Q: What surface of the target does the binder cover?

A: The target is a nuclease domain-containing protein from Gammaproteobacteria, possibly just one domain of it. The binder, a nanobody, covers a patch where an acidic helix near the N-terminus meets the end of another helix and the C-terminal strand. All structures and outcomes here are inferred from computer models, with nothing measured.

Q: The target's sequence is: MSEITDSAAGAACELRLPGHCNWNSETTVACHLRLPGVAGTALKPSDLLTVRGCSACHDVIDGRAATDISRGELDRFILEAFCRTLLAYEREGLIEVVE

The starting nanobody's is: DVQLVESGGGLVQAGGSLRLSCAASGFTFSRNNMYWGRQAPGKGREWVSGISHNGRHTAYASSVKGRFTISRDNAKNTLYLQMNNLKPEDTALYYCVKIVFRISGSSGSVEAVAYWGQGTQVTVSS

Structure prediction before any mutation:
Amino acid sequence: MSEITDSAAGAACELRLPGHCNWNSETTVACHLRLPGVAGTALKPSDLLTVRGCSACHDVIDGRAATDISRGELDRFILEAFCRTLLAYEREGLIEVVE
Amino acid sequence: DVQLVESGGGLVQAGGSLRLSCAASGFTFSRNNMYWGRQAPGKGREWVSGISHNGRHTAYASSVKGRFTISRDNAKNTLYLQMNNLKPEDTALYYCVKIVFRISGSSGSVEAVAYWGQGTQVTVSS
């Protein structure tokens, strides 16, 4: 478990799916995005491809729970959550960008 | 800027105790796992102990297990190491450590990098 994925415990859910989000930070995990063509590397770049999601939102995006949210809107929620999560990682000092 | 400032080292007789502190700033301490490392004279750097961001999980090198206790106070942004039953082989410069994932803006490559403080000296006399 990496520094990045560990940090999700106790953090706010960024998926915020309407009708699903339980808003319970105790259930938050780093949900790995399933992106075609992306291979993990030795320095754990796949852990950057995560969104912080509560248990309820996680079940929806992984297909374990049914939803009336269209695939297109779900993808938009995931994209927004990814952006918010990445900015949180930088703000919290888990990542840094160098030139 | 990440700052890790260790204190609490000193000279102590074998069998004695010391408590080290590390004041942290420049990052969200309560979201970051933290570690203690040390470097004995003439030797390389050695991992000593780690603690998760919320304090629920700890780990120790076999050489210190049962004698050292890592803890943290997230309200004070402070990491601690309680060292009991000290031995001469514990003599070292002790460091507070955090891991960050460094991303190259030009290449996109990712590298885990350790930030080490300046250290606090612990000397155990026989």

Numbering each chain sequentially, without an antibody scheme, how do they meet?

A: The binder's CDR3 loop pairs backbone to backbone with the target's strand, from Leu94 to Val98. CDR1 reaches the target's Glu3, Asp6 and Glu92, and CDR2 lies by Ser7 and Ala9. Each variant is compared with the parent sequence, meaning the best design so far. Substitutions are always in the binder.

Q: Would His53→Asp be worth keeping?

A: No, predicted binding declines sharply. This CDR2 histidine rests against the target's Ser7 and hydrogen-bonds to the Ala9 backbone. The variant cannot be placed reliably, so its contacts are unknown, but a negative charge near the target's Asp6 is plausibly repelled.

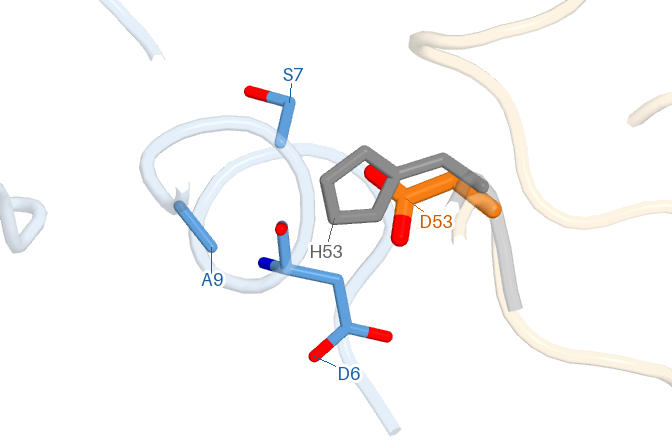
His53→Asp near the target's Asp6, Ser7 and Ala9, with the old side chain gray, the new one orange and target residues blue. Here and below, any dashes link polar atoms that lie close in one sampled model; some don't hold up in repeat predictions, and the text doesn't count them.

Q: Do Lys98→Ser and Ile99→Tyr together undermine what the parent sequence does well?

A: Yes, severely, in the prediction. At the base of CDR3, Lys98 hydrogen-bonds to the target's Gly93 backbone and Ile99 leans on Glu3. No dependable complex emerges for the variant. Serine may be too short and tyrosine too bulky, but this pair cannot separate their effects.

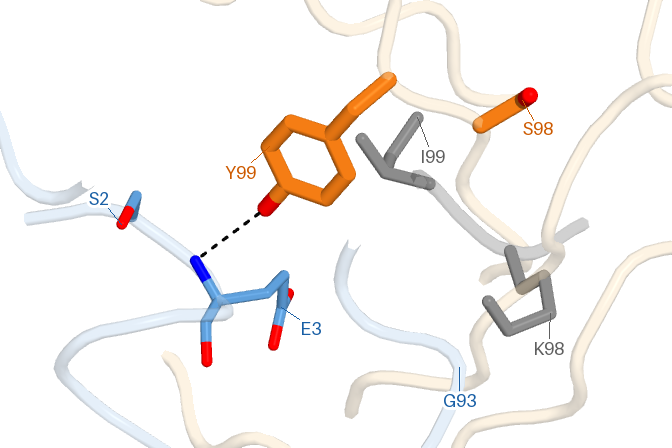
Lys98→Ser and Ile99→Tyr beside the target's Ser2, Glu3 and Gly93.

Q: Which way does affinity move with Gly105→Leu and Val110→Ile?

A: It is predicted to stay put. In CDR3, Leu105 keeps glycine's backbone bond to the target's Val98 and adds contact with Val97 and Glu99. Ile110 meets the target's Leu48 as valine does. The extra bulk fits without evident benefit, so neither is kept.

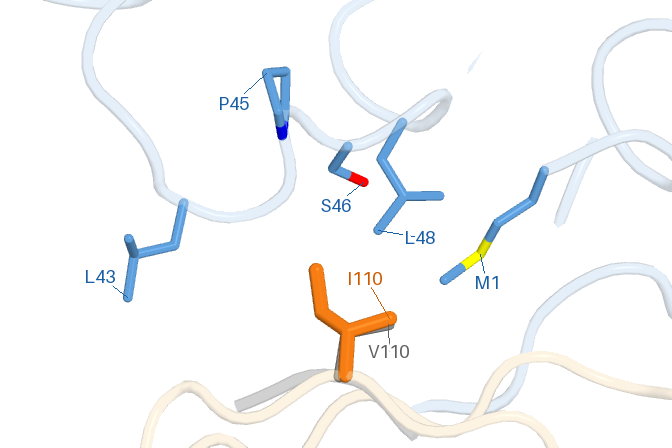
Val110→Ile with the target's Leu43, Pro45 and Leu48.

Q: Assume Phe27→Trp and Val110→Leu are introduced. Is binding predicted to drop?

A: Yes, it is predicted to drop. Position 27 in CDR1 only grazes the target's Glu92 and Gly93 with either ring. Leu110 loses the contact with Leu48 and merely brushes Leu43. Elsewhere, the binder's Asn32 gains contact with Leu94, and His53 with the Asp6 backbone. The branching shared by valine and isoleucine may suit Leu48 better, though tryptophan could also be responsible.

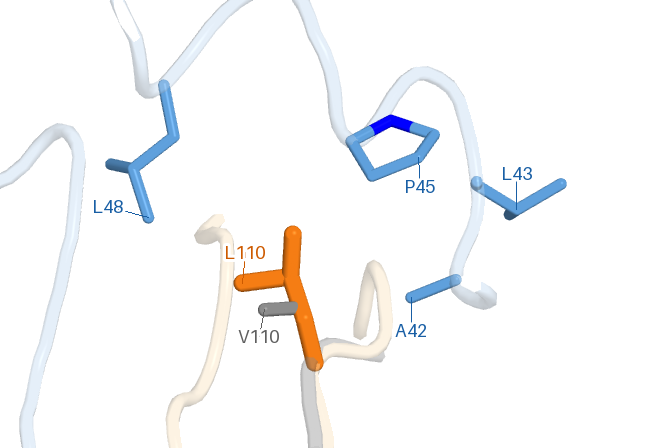
Val110→Leu with the target's Ala42, Leu43, Pro45 and Leu48.

Q: How does Lys98→Gln affect affinity?

A: Predicted affinity decreases greatly, and the binder's position becomes uncertain. Glutamine can donate a hydrogen bond, but it is shorter than lysine and uncharged. This suggests that bonding to the target's Gly93 backbone needs lysine's reach or charge, which fits the serine variant too.

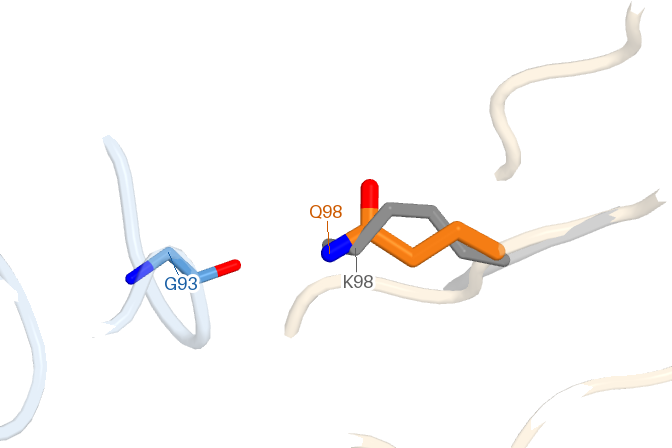
Lys98→Gln near the target's Gly93, with the variant laid onto the parent sequence's pose.

Q: Would one expect a variant with His53→Asn and Phe101→Leu to bind less well than the parent sequence?

A: No, better binding is expected. Asn53 trades histidine's contacts with the target's Ser7 and Ala9 for a hydrogen bond to the Asp6 backbone. Leu101, in CDR3, gives up contact with Glu3 but still nestles against Ile4 and pairs with the Leu94 and Glu96 backbone. The binder's Arg31, Asn33 and Val100 also gain contacts with Gly10, Asp6 and Leu94, respectively. Smaller side chains may let the loops settle closer, though neither substitution can be credited alone. Both enter the parent sequence.

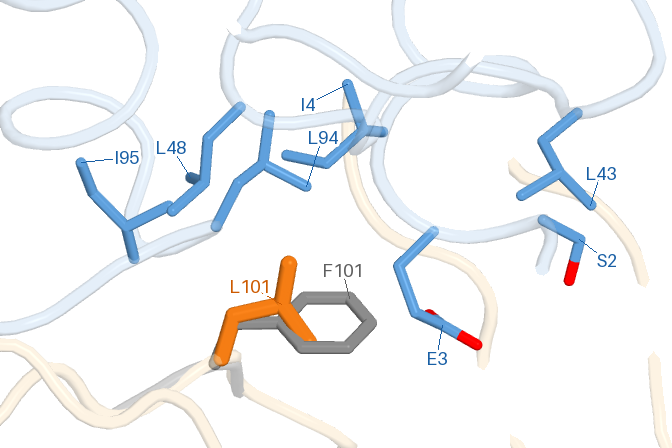
Phe101→Leu among the target's Glu3, Ile4, Leu94 and Ile95.

Q: Would Thr28→Lys with Arg31→Trp be worth adopting?

A: No, modelled binding declines steeply. In CDR1, Lys28 still touches the target's Glu92 but loses threonine's backbone bond to it and brings positive charge near Arg91. Trp31 retains contact with Ala11 and Glu92, yet forfeits arginine's salt bridge to Glu92 and hydrogen bonds to the Ala9 and Gly10 backbone. These costs apparently outweigh removing a like charge near the target's Arg52.

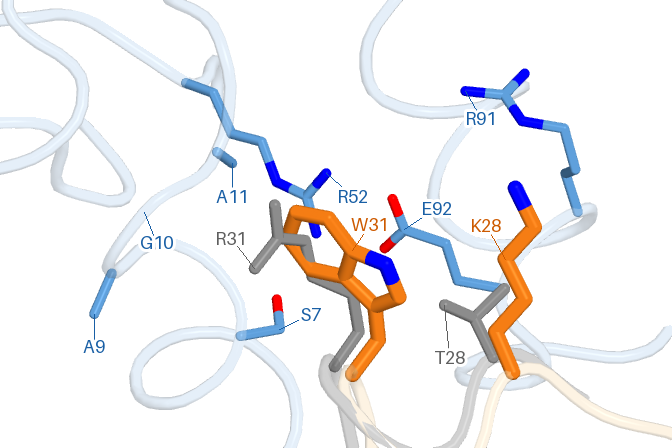
Thr28→Lys and Arg31→Trp near the target's Ala9, Gly10, Arg52, Arg91 and Glu92.

Q: Does Ser104→Asp undermine the parent sequence's binding?

A: No, it keeps pace in the prediction. Either side chain at this CDR3 position only skims the target's Val98, so the added charge probably has little to act on. Serine stays.

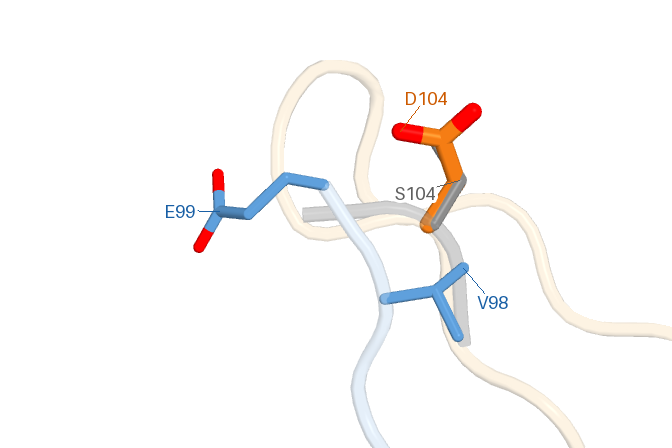
Ser104→Asp beside the target's Val98 and Glu99.

Q: In which direction do Phe27→Trp and Tyr35→Phe move affinity?

A: Far downward, as computed. Trp27 again scarcely reaches the target's Glu92 and Gly93. Tyr35, in CDR1, lies against Glu3 and hydrogen-bonds to it, whereas phenylalanine lacks the hydroxyl and hardly meets it. The binder's Asn33 picks up a bond to Glu3, while Val100 loses touch with Leu94. The missing hydroxyl is a likely cause, but both variants carrying Trp27 fare poorly, so tryptophan may contribute.

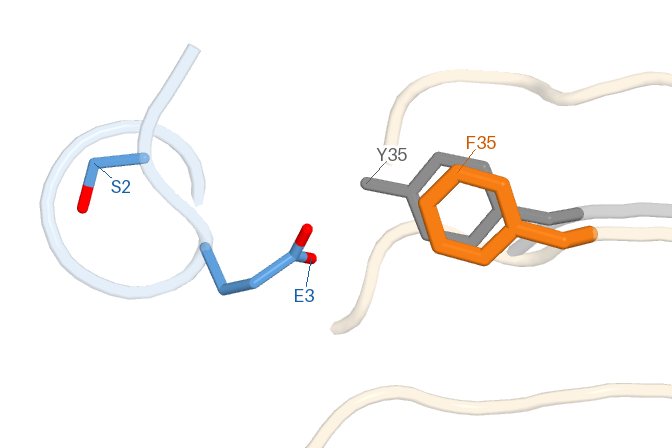
Tyr35→Phe beside the target's Ser2 and Glu3.

Q: Suppose Arg102→Thr is introduced. Is binding predicted to fall?

A: Yes, it is predicted to fall a long way. This CDR3 arginine lies across the target's Glu96 and Val98 and forms a salt bridge with Glu96. Short, neutral threonine leaves the model unsure where the binder sits, suggesting that arginine's length or charge helps secure the loop.

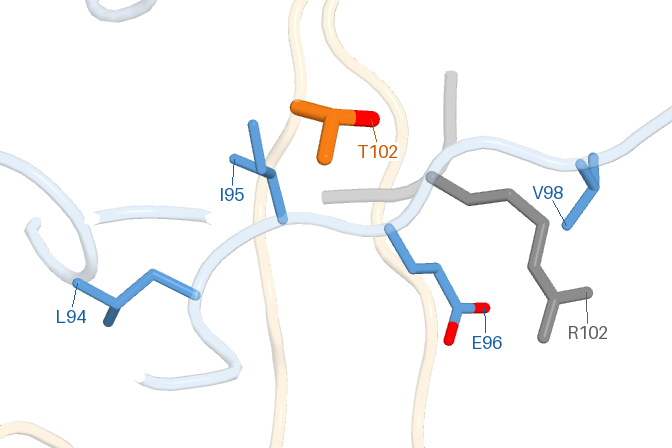
Arg102→Thr near the target's Glu96 and Val98, with the variant laid onto the parent sequence's pose.

Q: What is the effect of Asn32→His and Asn53→His on affinity?

A: Computed affinity decreases. In CDR1, His32 exchanges asparagine's hydrogen bond to the target's Glu92 backbone for contact with Gly93 and Leu94. The restored His53 bonds to the backbone of Asp6 and Ala9, but the binder's Arg31 and Asn33 lose their contacts with Gly10 and Asp6. Leu101 gains contact with Ile95. The larger rings may displace CDR1, though either could account for the decline.

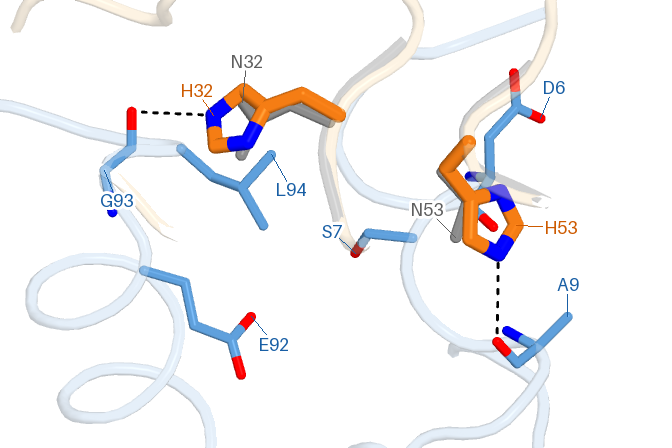
Asn32→His and Asn53→His with the target's Asp6, Ala9, Glu92, Gly93 and Leu94.

Q: Is the Tyr35→His variant predicted to bind less well than the parent sequence?

A: No, comparable binding is predicted. Histidine preserves the hydrogen bond to the target's Glu3, although tyrosine's close packing goes, as does the bond from the binder's Asn53 to Asp6. Alongside the phenylalanine variant, this suggests that hydrogen bonding matters more here than ring size. Tyrosine remains.

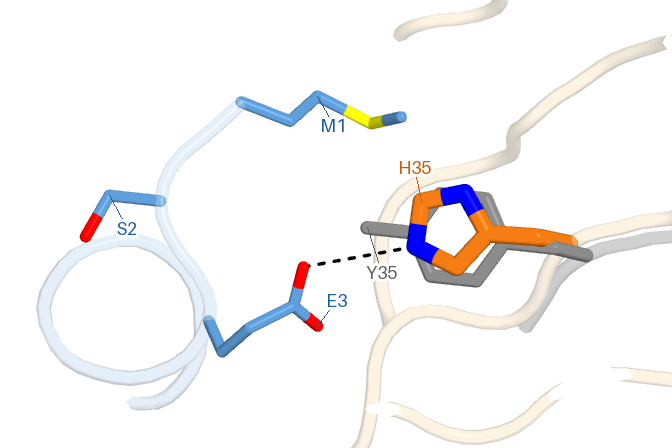
Tyr35→His with the target's Met1, Ser2 and Glu3.

Q: If Arg31→Leu and Arg102→Leu are adopted, are they worth keeping?

A: No, predicted binding declines heavily. Leu31 still touches the target's Glu92 but loses the salt bridge, the Ala11 contact and the bonds to Ala9 and Gly10. Leu102 covers Glu96 and Val98 without a salt bridge. The binder's Val100 and Tyr115 also lose packing with Leu94 and Glu96, respectively. Hydrophobic contact seems a poor replacement for charge pairing, though each position's share is unknown.

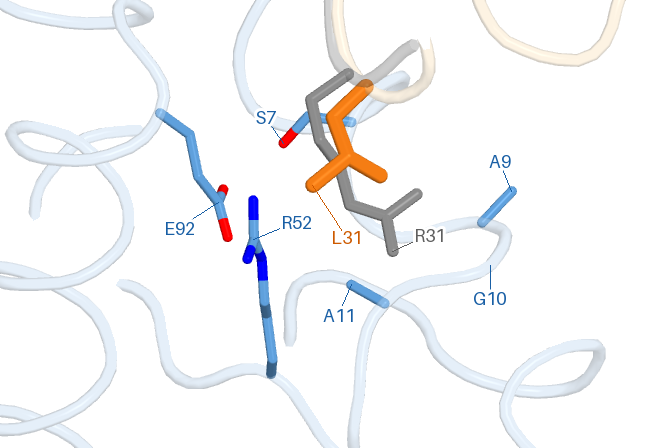
Arg31→Leu near the target's Ala9, Gly10, Ala11 and Glu92.

Q: Does Ala112→Arg undermine what the parent sequence already achieves?

A: No, it is predicted to build on it. This CDR3 alanine makes no lasting contact, whereas arginine reaches the target's Glu3 and forms a salt bridge. That new charge pair is the likely source of the gain. Arg112 joins Asn53 and Leu101 in the parent sequence.

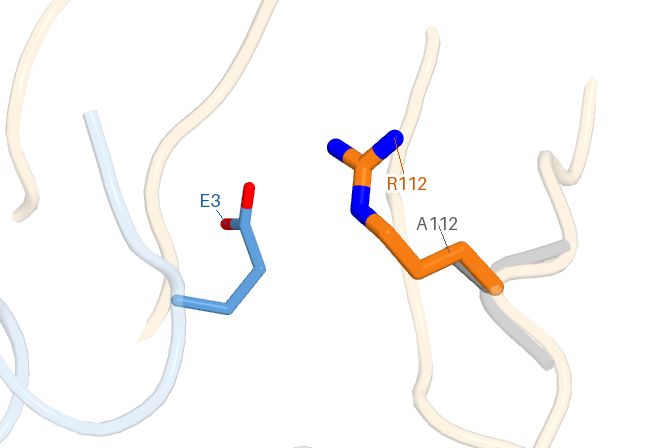
Ala112→Arg with the target's Glu3.

Q: With that parent sequence, where does Ser104→Asp take affinity?

A: Nowhere, in the model. Aspartate now brushes the target's Glu99 as well as Val98, but engages neither firmly. The position again appears peripheral, and serine is retained.

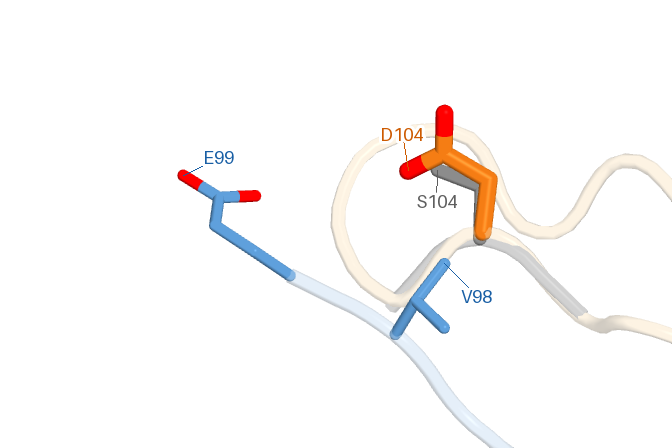
Ser104→Asp in the Arg112 background, near the target's Val98 and Glu99.

Q: Assume Tyr115→Asn is introduced. Is a drop in binding predicted?

A: Yes, a large one. At the end of CDR3, Tyr115 presses against the target's Glu96 and hydrogen-bonds to it. The variant yields no trustworthy arrangement to inspect. Asparagine is polar too, but probably lacks the reach and broad surface to do tyrosine's job.

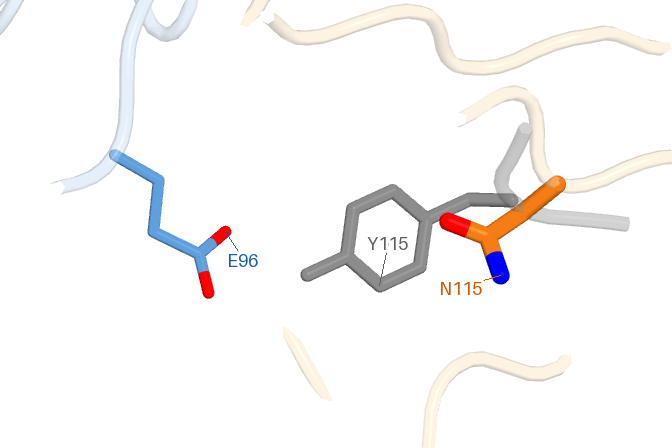
Tyr115→Asn beside the target's Glu96.

Q: How do His57→Arg and Val100→Thr affect affinity?

A: There is no discernible predicted effect. In CDR2, His57 only grazes the target's Met1, while arginine forms a salt bridge with Asp6. In CDR3, Thr100 keeps valine's contacts with Ile95 and Glu96 but loses Leu94. A gain and a loss might cancel, or both might be negligible. Neither is carried forward.

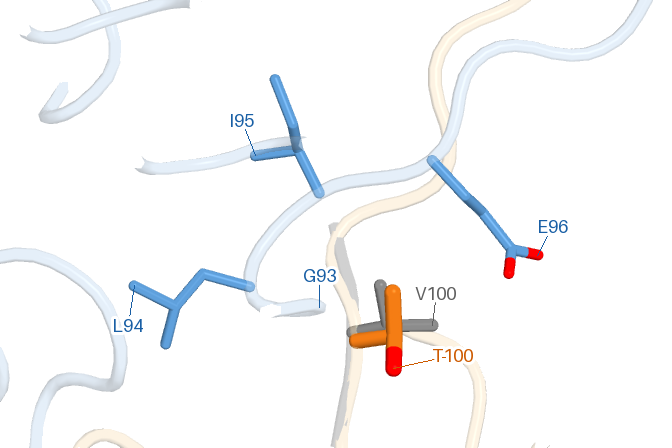
Val100→Thr, in the variant with His57→Arg, near the target's Leu94, Ile95 and Glu96.

Q: Would one expect Val100→Thr alone to bind less well than the parent sequence?

A: No, similar binding is expected. Threonine, shaped much like valine, again holds the target's Ile95 and Glu96 while releasing Leu94. That contact seems dispensable, which implies that the Arg57 salt bridge adds little either. Valine stays.

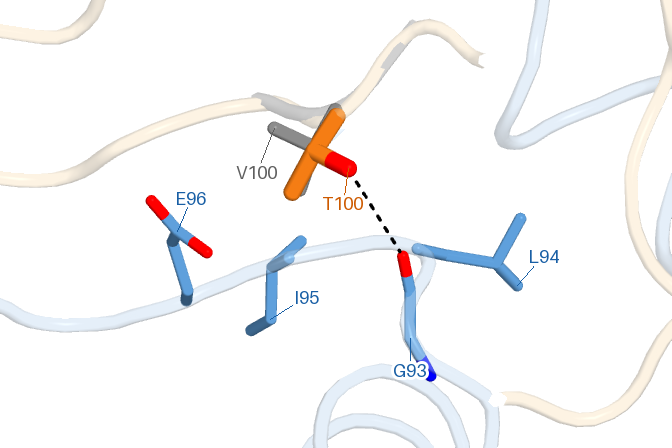
Val100→Thr alone, near the target's Leu94, Ile95 and Glu96.

Q: Which design is best overall?

A: The one carrying His53→Asn, Phe101→Leu and Ala112→Arg. It is predicted to bind far better than the starting nanobody, with a confidently modelled interface.

Its sequence is: DVQLVESGGGLVQAGGSLRLSCAASGFTFSRNNMYWGRQAPGKGREWVSGISNNGRHTAYASSVKGRFTISRDNAKNTLYLQMNNLKPEDTALYYCVKIVLRISGSSGSVERVAYWGQGTQVTVSS

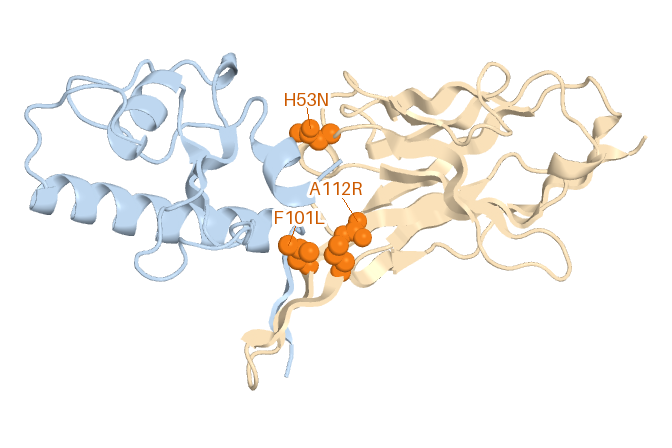
The whole final complex, with the target pale blue, the binder pale orange and side chains that differ from the start as orange spheres.

Q: What does this target want from a binder?

A: The predictions favor a CDR3 that pairs with the target's C-terminal strand, supported by hydrophobic side chains: Leu101 against Ile4, Ile103 against Leu48, Ile95 and Val97, and valine or isoleucine at 110 against Leu48.

Around that core, they favor positive charges and hydrogen-bond donors. The target's Glu96 is served by the binder's Arg102 and Tyr115, and Glu3 by Arg112 and a tyrosine or histidine at 35. The binder's Lys98 reaches the Gly93 backbone, while Thr28, Arg31 and Asn32 gather around Glu92. Neutral asparagine at 53 is favored in combination with Leu101.

They disfavor aspartate at 53 and shorter, neutral replacements for Lys98, Arg102 or Tyr115. From combined substitutions, and so less certainly, they also argue against hydrophobic residues at 31, lysine at 28, histidine at 32, phenylalanine at 35, tryptophan at 27 and leucine at 110. Positions 57, 100, 104 and 105 tolerate the substitutions tried without predicted benefit, so an extra contact, even a salt bridge, need not improve a design.